# Mutational analysis of a nanobody designed against a bacterial transposase

The starting design was a 117-residue nanobody (VHH) set against a largely helical surface of a bacterial IS116/IS110/IS902 transposase C-terminal domain-containing protein. All structures and binding outcomes here were computed, and none was measured experimentally.

Target sequence: MESPIWKEREELLTSVPGAGKKTAQALIAELPELGEANREEIAKLVGLAPLNRDSGTYRGKRTTWGGRTAVRSSLYMAALSATRFNDKISAFYHRLMDRGKAQKVALVAAMRKLLVMLNTMVKNGTKWNPDLHTSSS

Starting nanobody sequence: QVQLVESGGGLVQPGGSLRLSCAASRSLSSFILAGWYRQAPGKERESVASHLRDGSIFYADSVKGRFTISRDNAKNTVYLQMNSLKPEDTAVYYCTTVDKDTLVESWGQGTQVTVSS

The predicted pose of the binder on its target:
Amino acid sequence: MESPIWKEREELLTSVPGAGKKTAQALIAELPELGEANREEIAKLVGLAPLNRDSGTYRGKRTTWGGRTAVRSSLYMAALSATRFNDKISAFYHRLMDRGKAQKVALVAAMRKLLVMLNTMVKNGTKWNPDLHTSSS
Amino acid sequence: QVQLVESGGGLVQPGGSLRLSCAASRSLSSFILAGWYRQAPGKERESVASHLRDGSIFYADSVKGRFTISRDNAKNTVYLQMNSLKPEDTAVYYCTTVDKDTLVESWGQGTQVTVSS
Repeated sequence: MESPIWKEREELLTSVPGAGKKTAQALIAELPELGEANREEIAKLVGLAPLNRDSGTYRGKRTTWGGRTAVRSSLYMAALSATRFNDKISAFYHRLMDRGKAQKVALVAAMRKLLVMLNTMVKNGTKWNPDLHTSSS
Repeated sequence: QVQLVESGGGLVQPGGSLRLSCAASRSLSSFILAGWYRQAPGKERESVASHLRDGSIFYADSVKGRFTISRDNAKNTVYLQMNSLKPEDTAVYYCTTVDKDTLVESWGQGTQVTVSS
């Protein structure tokens, strides 16, 4: 088919420092809602806040809890690398730790921030640009 | 705690190569991340390369194409091959690991790399 459509999305996702090929492939395979859902919906689908089954979840078709677990694991790895290689994620993560948050709490927050950034980039079809991202609405 | 012992630093001319080694006191499979930082005099520490447990590898933009991180699981050793070295690469290089369960980060004592003519 559609020829390398996942290749284009992979290139978009991997343009973000900290999001590697394995993360991109997991998101493409297991989170088809990426770029389609709004930021609150996408975070709930992945379960990056305390478990929120009471939040009226917008579920993706064919998504299973196992698939969401694989997505969370991939974002965890990406966030860990992003705290080292992505200036925006690193600054956000360290600011939380400077305010006294536990490391795991700060890392989960970094996972959410990374997910929201990736969702916006896929929705807009724009690659990572460190120089001009203040978000323009 | 994990003990990390770096070796392979030294003085080299611009354009030269060095290979850094980092021997870990535990299996590399116990880490979610193993990598290298460097700190030049008067500068903040920066991440140079990381090898994640899932096989993903990341480099700082300033070293891409010149540096290669690798692992030898049988020897519990992480390597950094540094080619086409520049004076800007002069720094103390630190091996680091992150425990896969606790997220505790461990550091070696560092090895000096000096690139000068």

Residues are numbered sequentially along each chain, not by an antibody scheme. In CDR1, Ile32 lay against target Tyr76, Met77 and Leu80, and Leu33 against Leu80 and Arg84. Framework Tyr37 and Ser47 also met target Arg84, which formed a hydrogen bond with Thr96 and a salt bridge with Glu105 of CDR3. CDR2 covered target Met77, Ser81, Phe85 and the Gly18–Gly20 loop, while Leu103 of CDR3 reached target Gln103 and Lys104.

## 1. L33Y

The CDR1 mutation L33Y sharply decreased predicted affinity relative to the starting design. Leu33 had fitted against target Leu80 and Arg84, whereas the tyrosine variant could not be placed reliably on the target. The larger, rigid ring may have been too bulky for that space.

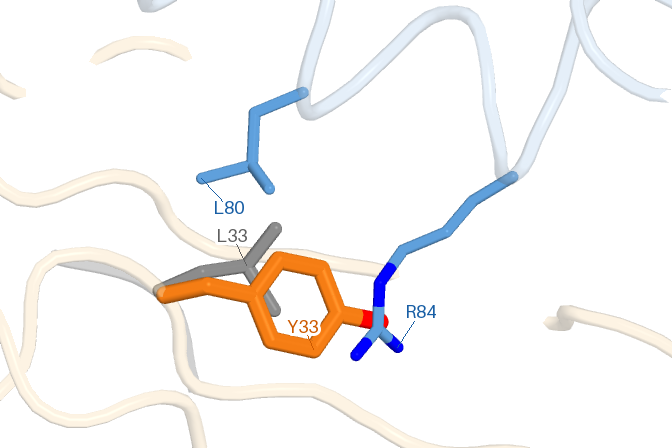
L33Y near target Leu80 and Arg84, overlaid on the earlier design's pose, with the old side chain gray, the new one orange and target residues blue. Dashes in these pictures mark polar contacts in a single prediction; only those that persist from model to model count as bonds in the text.

## 2. L33N/D101Y

With L33N/D101Y, the nanobody was far less likely to bind, by the model, and no dependable pose emerged. Asparagine replaced the leucine beside target Leu80 and Arg84 with a neutral polar group. Tyrosine replaced a CDR3 aspartate that had only grazed target Lys104, removing a negative charge. Either mutation, or both, could have been responsible.

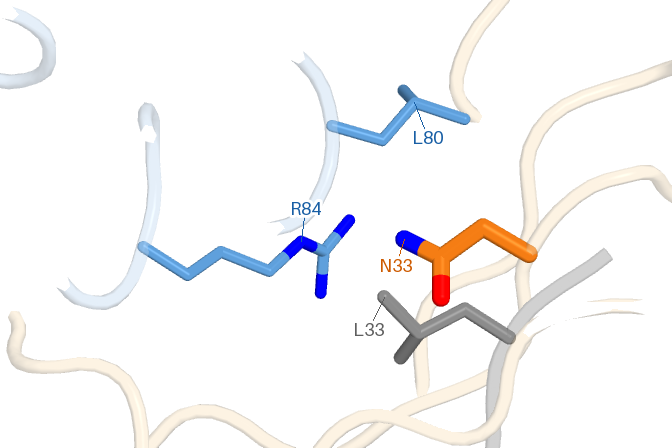
L33N with target Leu80 and Arg84.

## 3. S50D

S50D, in CDR2, was computed to be strongly unfavorable. Ser50 had rested against target Phe85, and the variant's binding position was uncertain. A carboxylate is costly to shield from water, and an aromatic neighbor would probably offer little compensation.

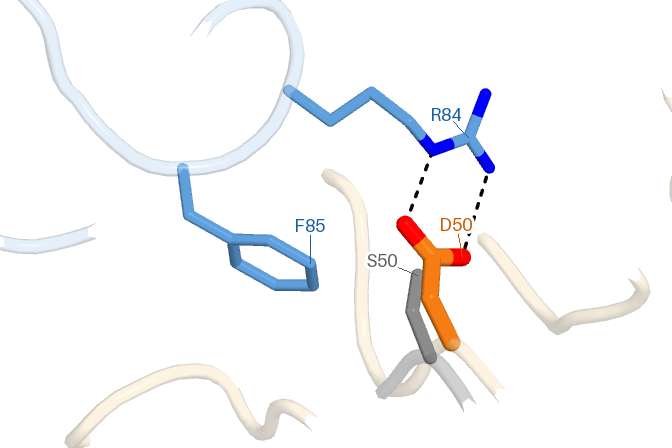
S50D with target Arg84 and Phe85.

## 4. F58W

Predicted affinity fell steeply with F58W in CDR2. Phe58 had packed between the target's Gly18–Gly20 loop and its Ser81 and Phe85. Tryptophan kept these contacts, reached Pro17 and hydrogen-bonded to Ser81, while nanobody Tyr37 gained a hydrogen bond to target Arg84. The added contacts did not explain the loss, although the larger ring may have fitted with strain.

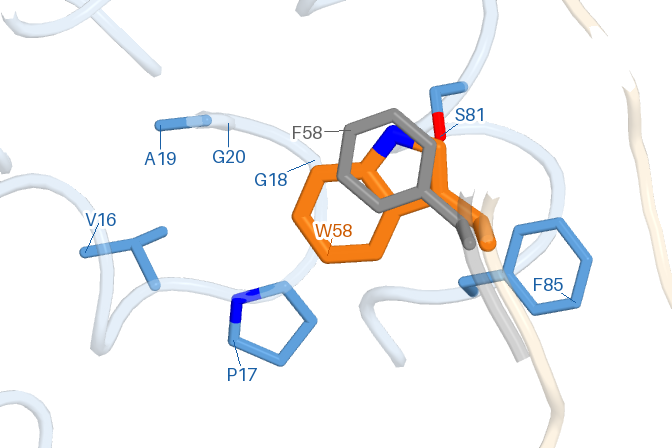
F58W with target Val16–Gly20, Ser81 and Phe85.

## 5. E105Q

The E105Q variant was much less likely to bind, by the model. Glu105 in CDR3 had formed a salt bridge with target Arg84, and with glutamine there was no trustworthy pose. Because glutamine keeps nearly the same shape but lacks the charge, the result suggested that the ion pair helped anchor the complex.

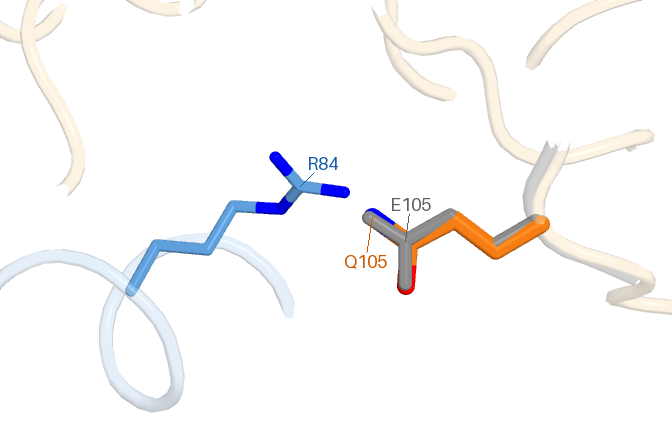
E105Q near target Arg84, overlaid on the earlier design's pose.

## 6. L33I/S56D

L33I/S56D increased predicted affinity and replaced the starting design as the current lead. Ile33 retained leucine's contacts with target Leu80 and Arg84 and added Ser81. In CDR2, Ser56 had scarcely met target Lys22, but Asp56 packed against Gly20 and Lys22 and hydrogen-bonded to the backbone of Lys21 and Lys22. These lysines begin a helix, where exposed backbone NH groups suit a carboxylate.

Nanobody Tyr37 also gained a hydrogen bond to target Arg84, and Val98 came against target Leu80. Capping of the helix was a plausible source of the gain, but neither mutation was tested alone.

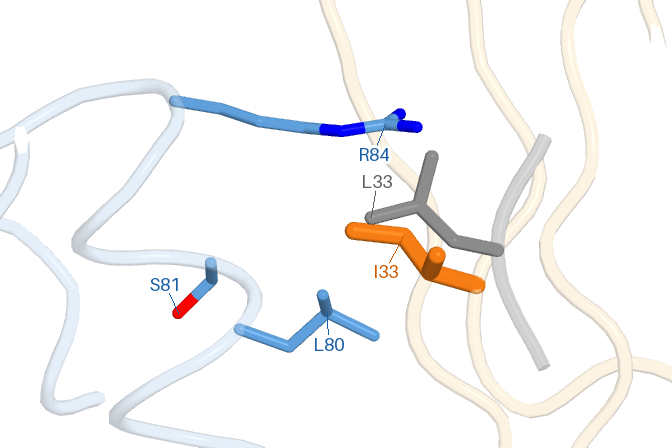
L33I with target Leu80, Ser81 and Arg84.

## 7. L52I

Relative to the current lead, L52I in CDR2 was computed to be highly unfavorable. Isoleucine touched target Met77 and Ser81, as leucine had, but its surroundings changed. Nanobody Asp54 lost its packing on target Lys22 and Met77, and Tyr37 lost its hydrogen bond to Arg84, although Gly55 gained a backbone hydrogen bond to Lys22. Isoleucine's shape may have disturbed the neighboring loop.

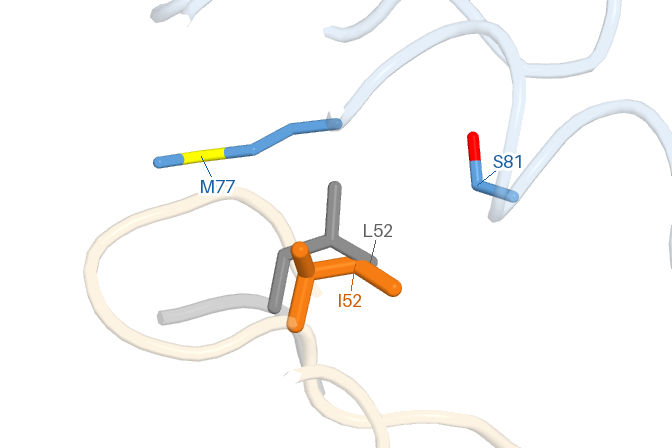
L52I with target Met77 and Ser81.

## 8. L52T/T96V

L52T/T96V left predicted affinity about the same, and the current lead was retained. Thr52 gave up leucine's contact with target Met77 and only brushed Ser81. In CDR3, Val96 lacked the hydroxyl that had bonded to target Arg84 and made no persistent contact. Nanobody Ile33 and Tyr37 also lost their contacts with Arg84. These losses did not account for the neutral result. Threonine is β-branched like isoleucine, so branching alone was a doubtful explanation for the L52I outcome.

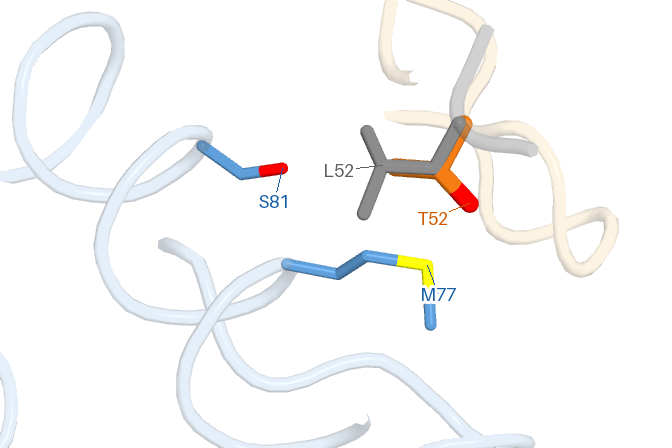
L52T with target Met77 and Ser81.

## 9. D54N

D54N, in CDR2, made the nanobody more likely to bind, by the model, and was carried forward in the current lead. Asn54 preserved aspartate's packing on target Lys22 and Met77 and added a hydrogen bond to Thr23. Nanobody Asp56 also gained a hydrogen bond to Thr23. The neutral amide, which can donate as well as accept hydrogen bonds, may have relieved repulsion with Asp56 and let both residues settle against the helix.

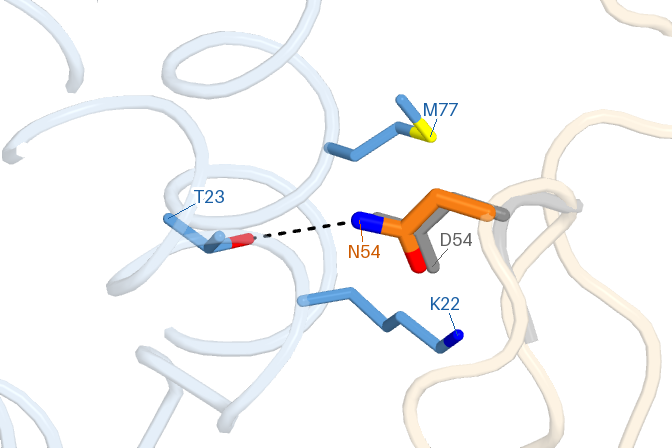
D54N with target Lys22, Thr23 and Met77.

## 10. L103P

The CDR3 mutation L103P was computed to be favorable, and this variant became the current lead. In the preceding lead, Leu103 had lain against target Tyr76, Lys104 and Leu107. Pro103 instead packed on target Gln103 and Lys104 and made a backbone hydrogen bond to Gln103. A hydrogen bond between nanobody Ser50 and target Arg84 was lost. Proline restricts the backbone and may have held CDR3 in a suitable shape, offsetting the reduced hydrophobic contact.

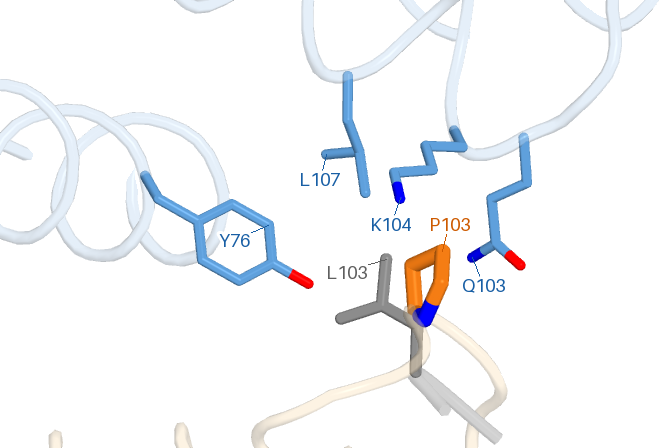
L103P with target Tyr76, Gln103, Lys104 and Leu107.

## 11. L52E

Predicted affinity decreased with L52E. Glutamate kept leucine's contact with target Met77 and exchanged packing on Ser81 for a hydrogen bond, while nanobody Ile33 lost contact with target Arg84. The new bond probably did not repay the cost of placing a charge beside methionine.

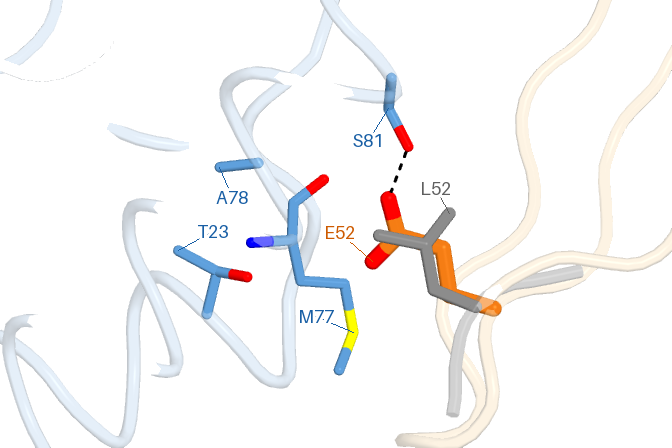
L52E with target Thr23, Met77, Ala78 and Ser81.

## 12. K100I

K100I, in CDR3, was computed to be roughly neutral and was not adopted. Both lysine and isoleucine made only glancing contact with target Tyr76, though nanobody Leu52 lost its contact with target Ser81 in the variant. Position 100 appeared too peripheral for this exchange of charge for hydrophobicity to matter.

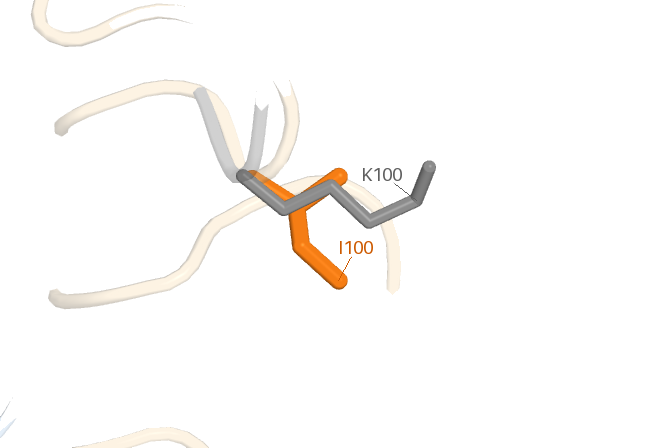
K100I, with no target residue near enough to be drawn.

## 13. S50T/V98W

The S50T/V98W variant was far less likely to bind than the current lead, by the model. Thr50 packed on target Phe85 as serine had. In CDR3, Val98 had only skimmed target Arg84, whereas Trp98 lay against Tyr76, Leu80 and Leu107. The pose shifted, and nanobody Pro103 lost its hydrogen bond to target Gln103 and its packing on Lys104. The bulky indole may have displaced CDR3, but a contribution from Thr50 could not be excluded.

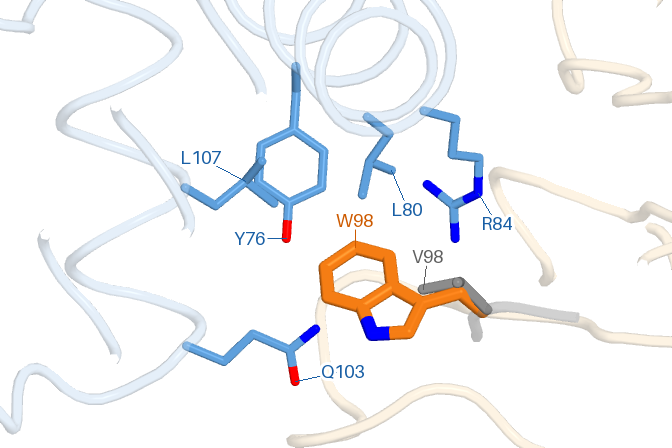
V98W with target Tyr76, Leu80, Arg84, Gln103 and Leu107.

## 14. I33K

I33K caused a large decrease in predicted affinity. Ile33 had packed on target Leu80 and Arg84, and the lysine variant had no well-defined pose. A long, positively charged side chain would be expected to repel the arginine and pair poorly with the leucine.

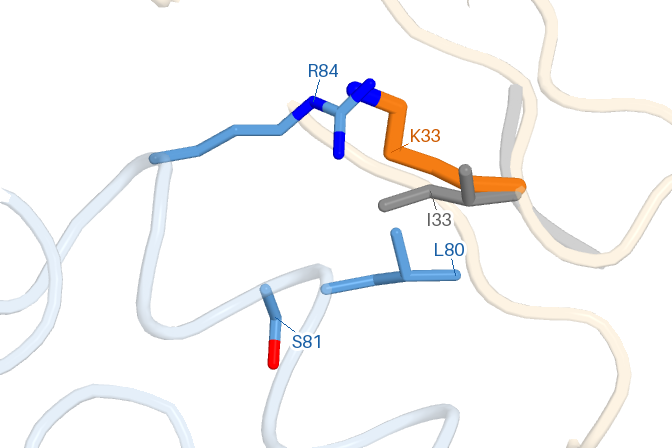
I33K near target Leu80, Ser81 and Arg84, overlaid on the earlier design's pose.

## 15. I33D

With I33D, predicted affinity was essentially unchanged, and the current lead stood. Asp33 stayed against target Leu80 and replaced isoleucine's packing on Arg84 with a salt bridge. Elsewhere, nanobody Ile32, Ser47 and Leu52 lost contact with target Leu80, Arg84 and Ser81, respectively. The ion pair may have balanced the lost packing, indicating that position 33 need not be hydrophobic.

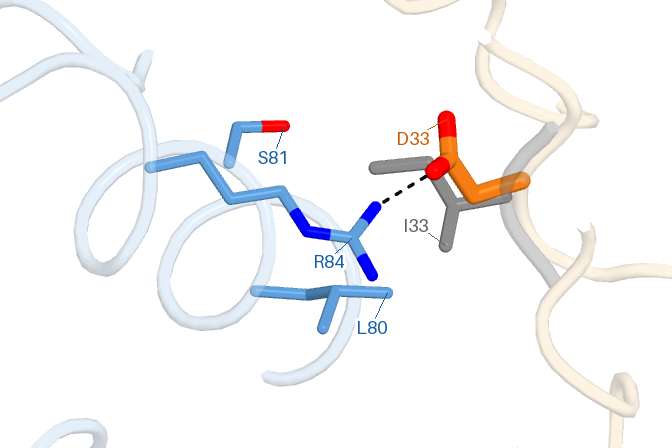
I33D with target Leu80, Ser81 and Arg84.

## The final design and what the target favors

The best design carried L33I/D54N/S56D/L103P. Its interface was modelled with confidence, and its predicted affinity was far higher than that of the starting design.

Final nanobody sequence: QVQLVESGGGLVQPGGSLRLSCAASRSLSSFIIAGWYRQAPGKERESVASHLRNGDIFYADSVKGRFTISRDNAKNTVYLQMNSLKPEDTAVYYCTTVDKDTPVESWGQGTQVTVSS

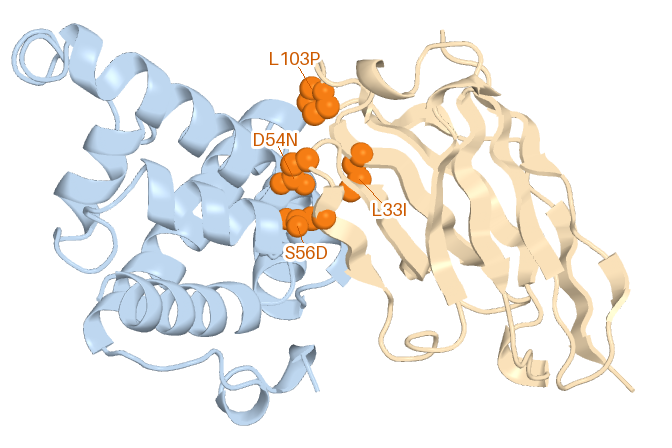
The whole final complex, with the target pale blue, the nanobody pale orange and side chains that differ from the start as orange spheres.

The predictions favored an interface organized around target Arg84, with a negative charge at nanobody position 105 and with Tyr37 and Ser47 alongside. Position 33 suited a medium-sized aliphatic residue or an aspartate able to pair with that arginine. The target's Tyr76, Met77, Leu80, Ser81 and Phe85 were covered by nanobody Ile32, a small neutral Ser50, Leu52 and Phe58. At the target's Lys21–Thr23 helix end, the favored arrangement was neutral Asn54 beside acidic Asp56, and proline was preferred to leucine at position 103, facing target Gln103 and Lys104.

The predictions argued against tyrosine or lysine at position 33, aspartate at 50, isoleucine or glutamate at 52, tryptophan at 58 and neutralizing Glu105. L33N/D101Y and S50T/V98W were disfavored as pairs. Additional contacts alone did not ensure higher predicted affinity, and the model favored modest changes that complemented the target's local charge and shape.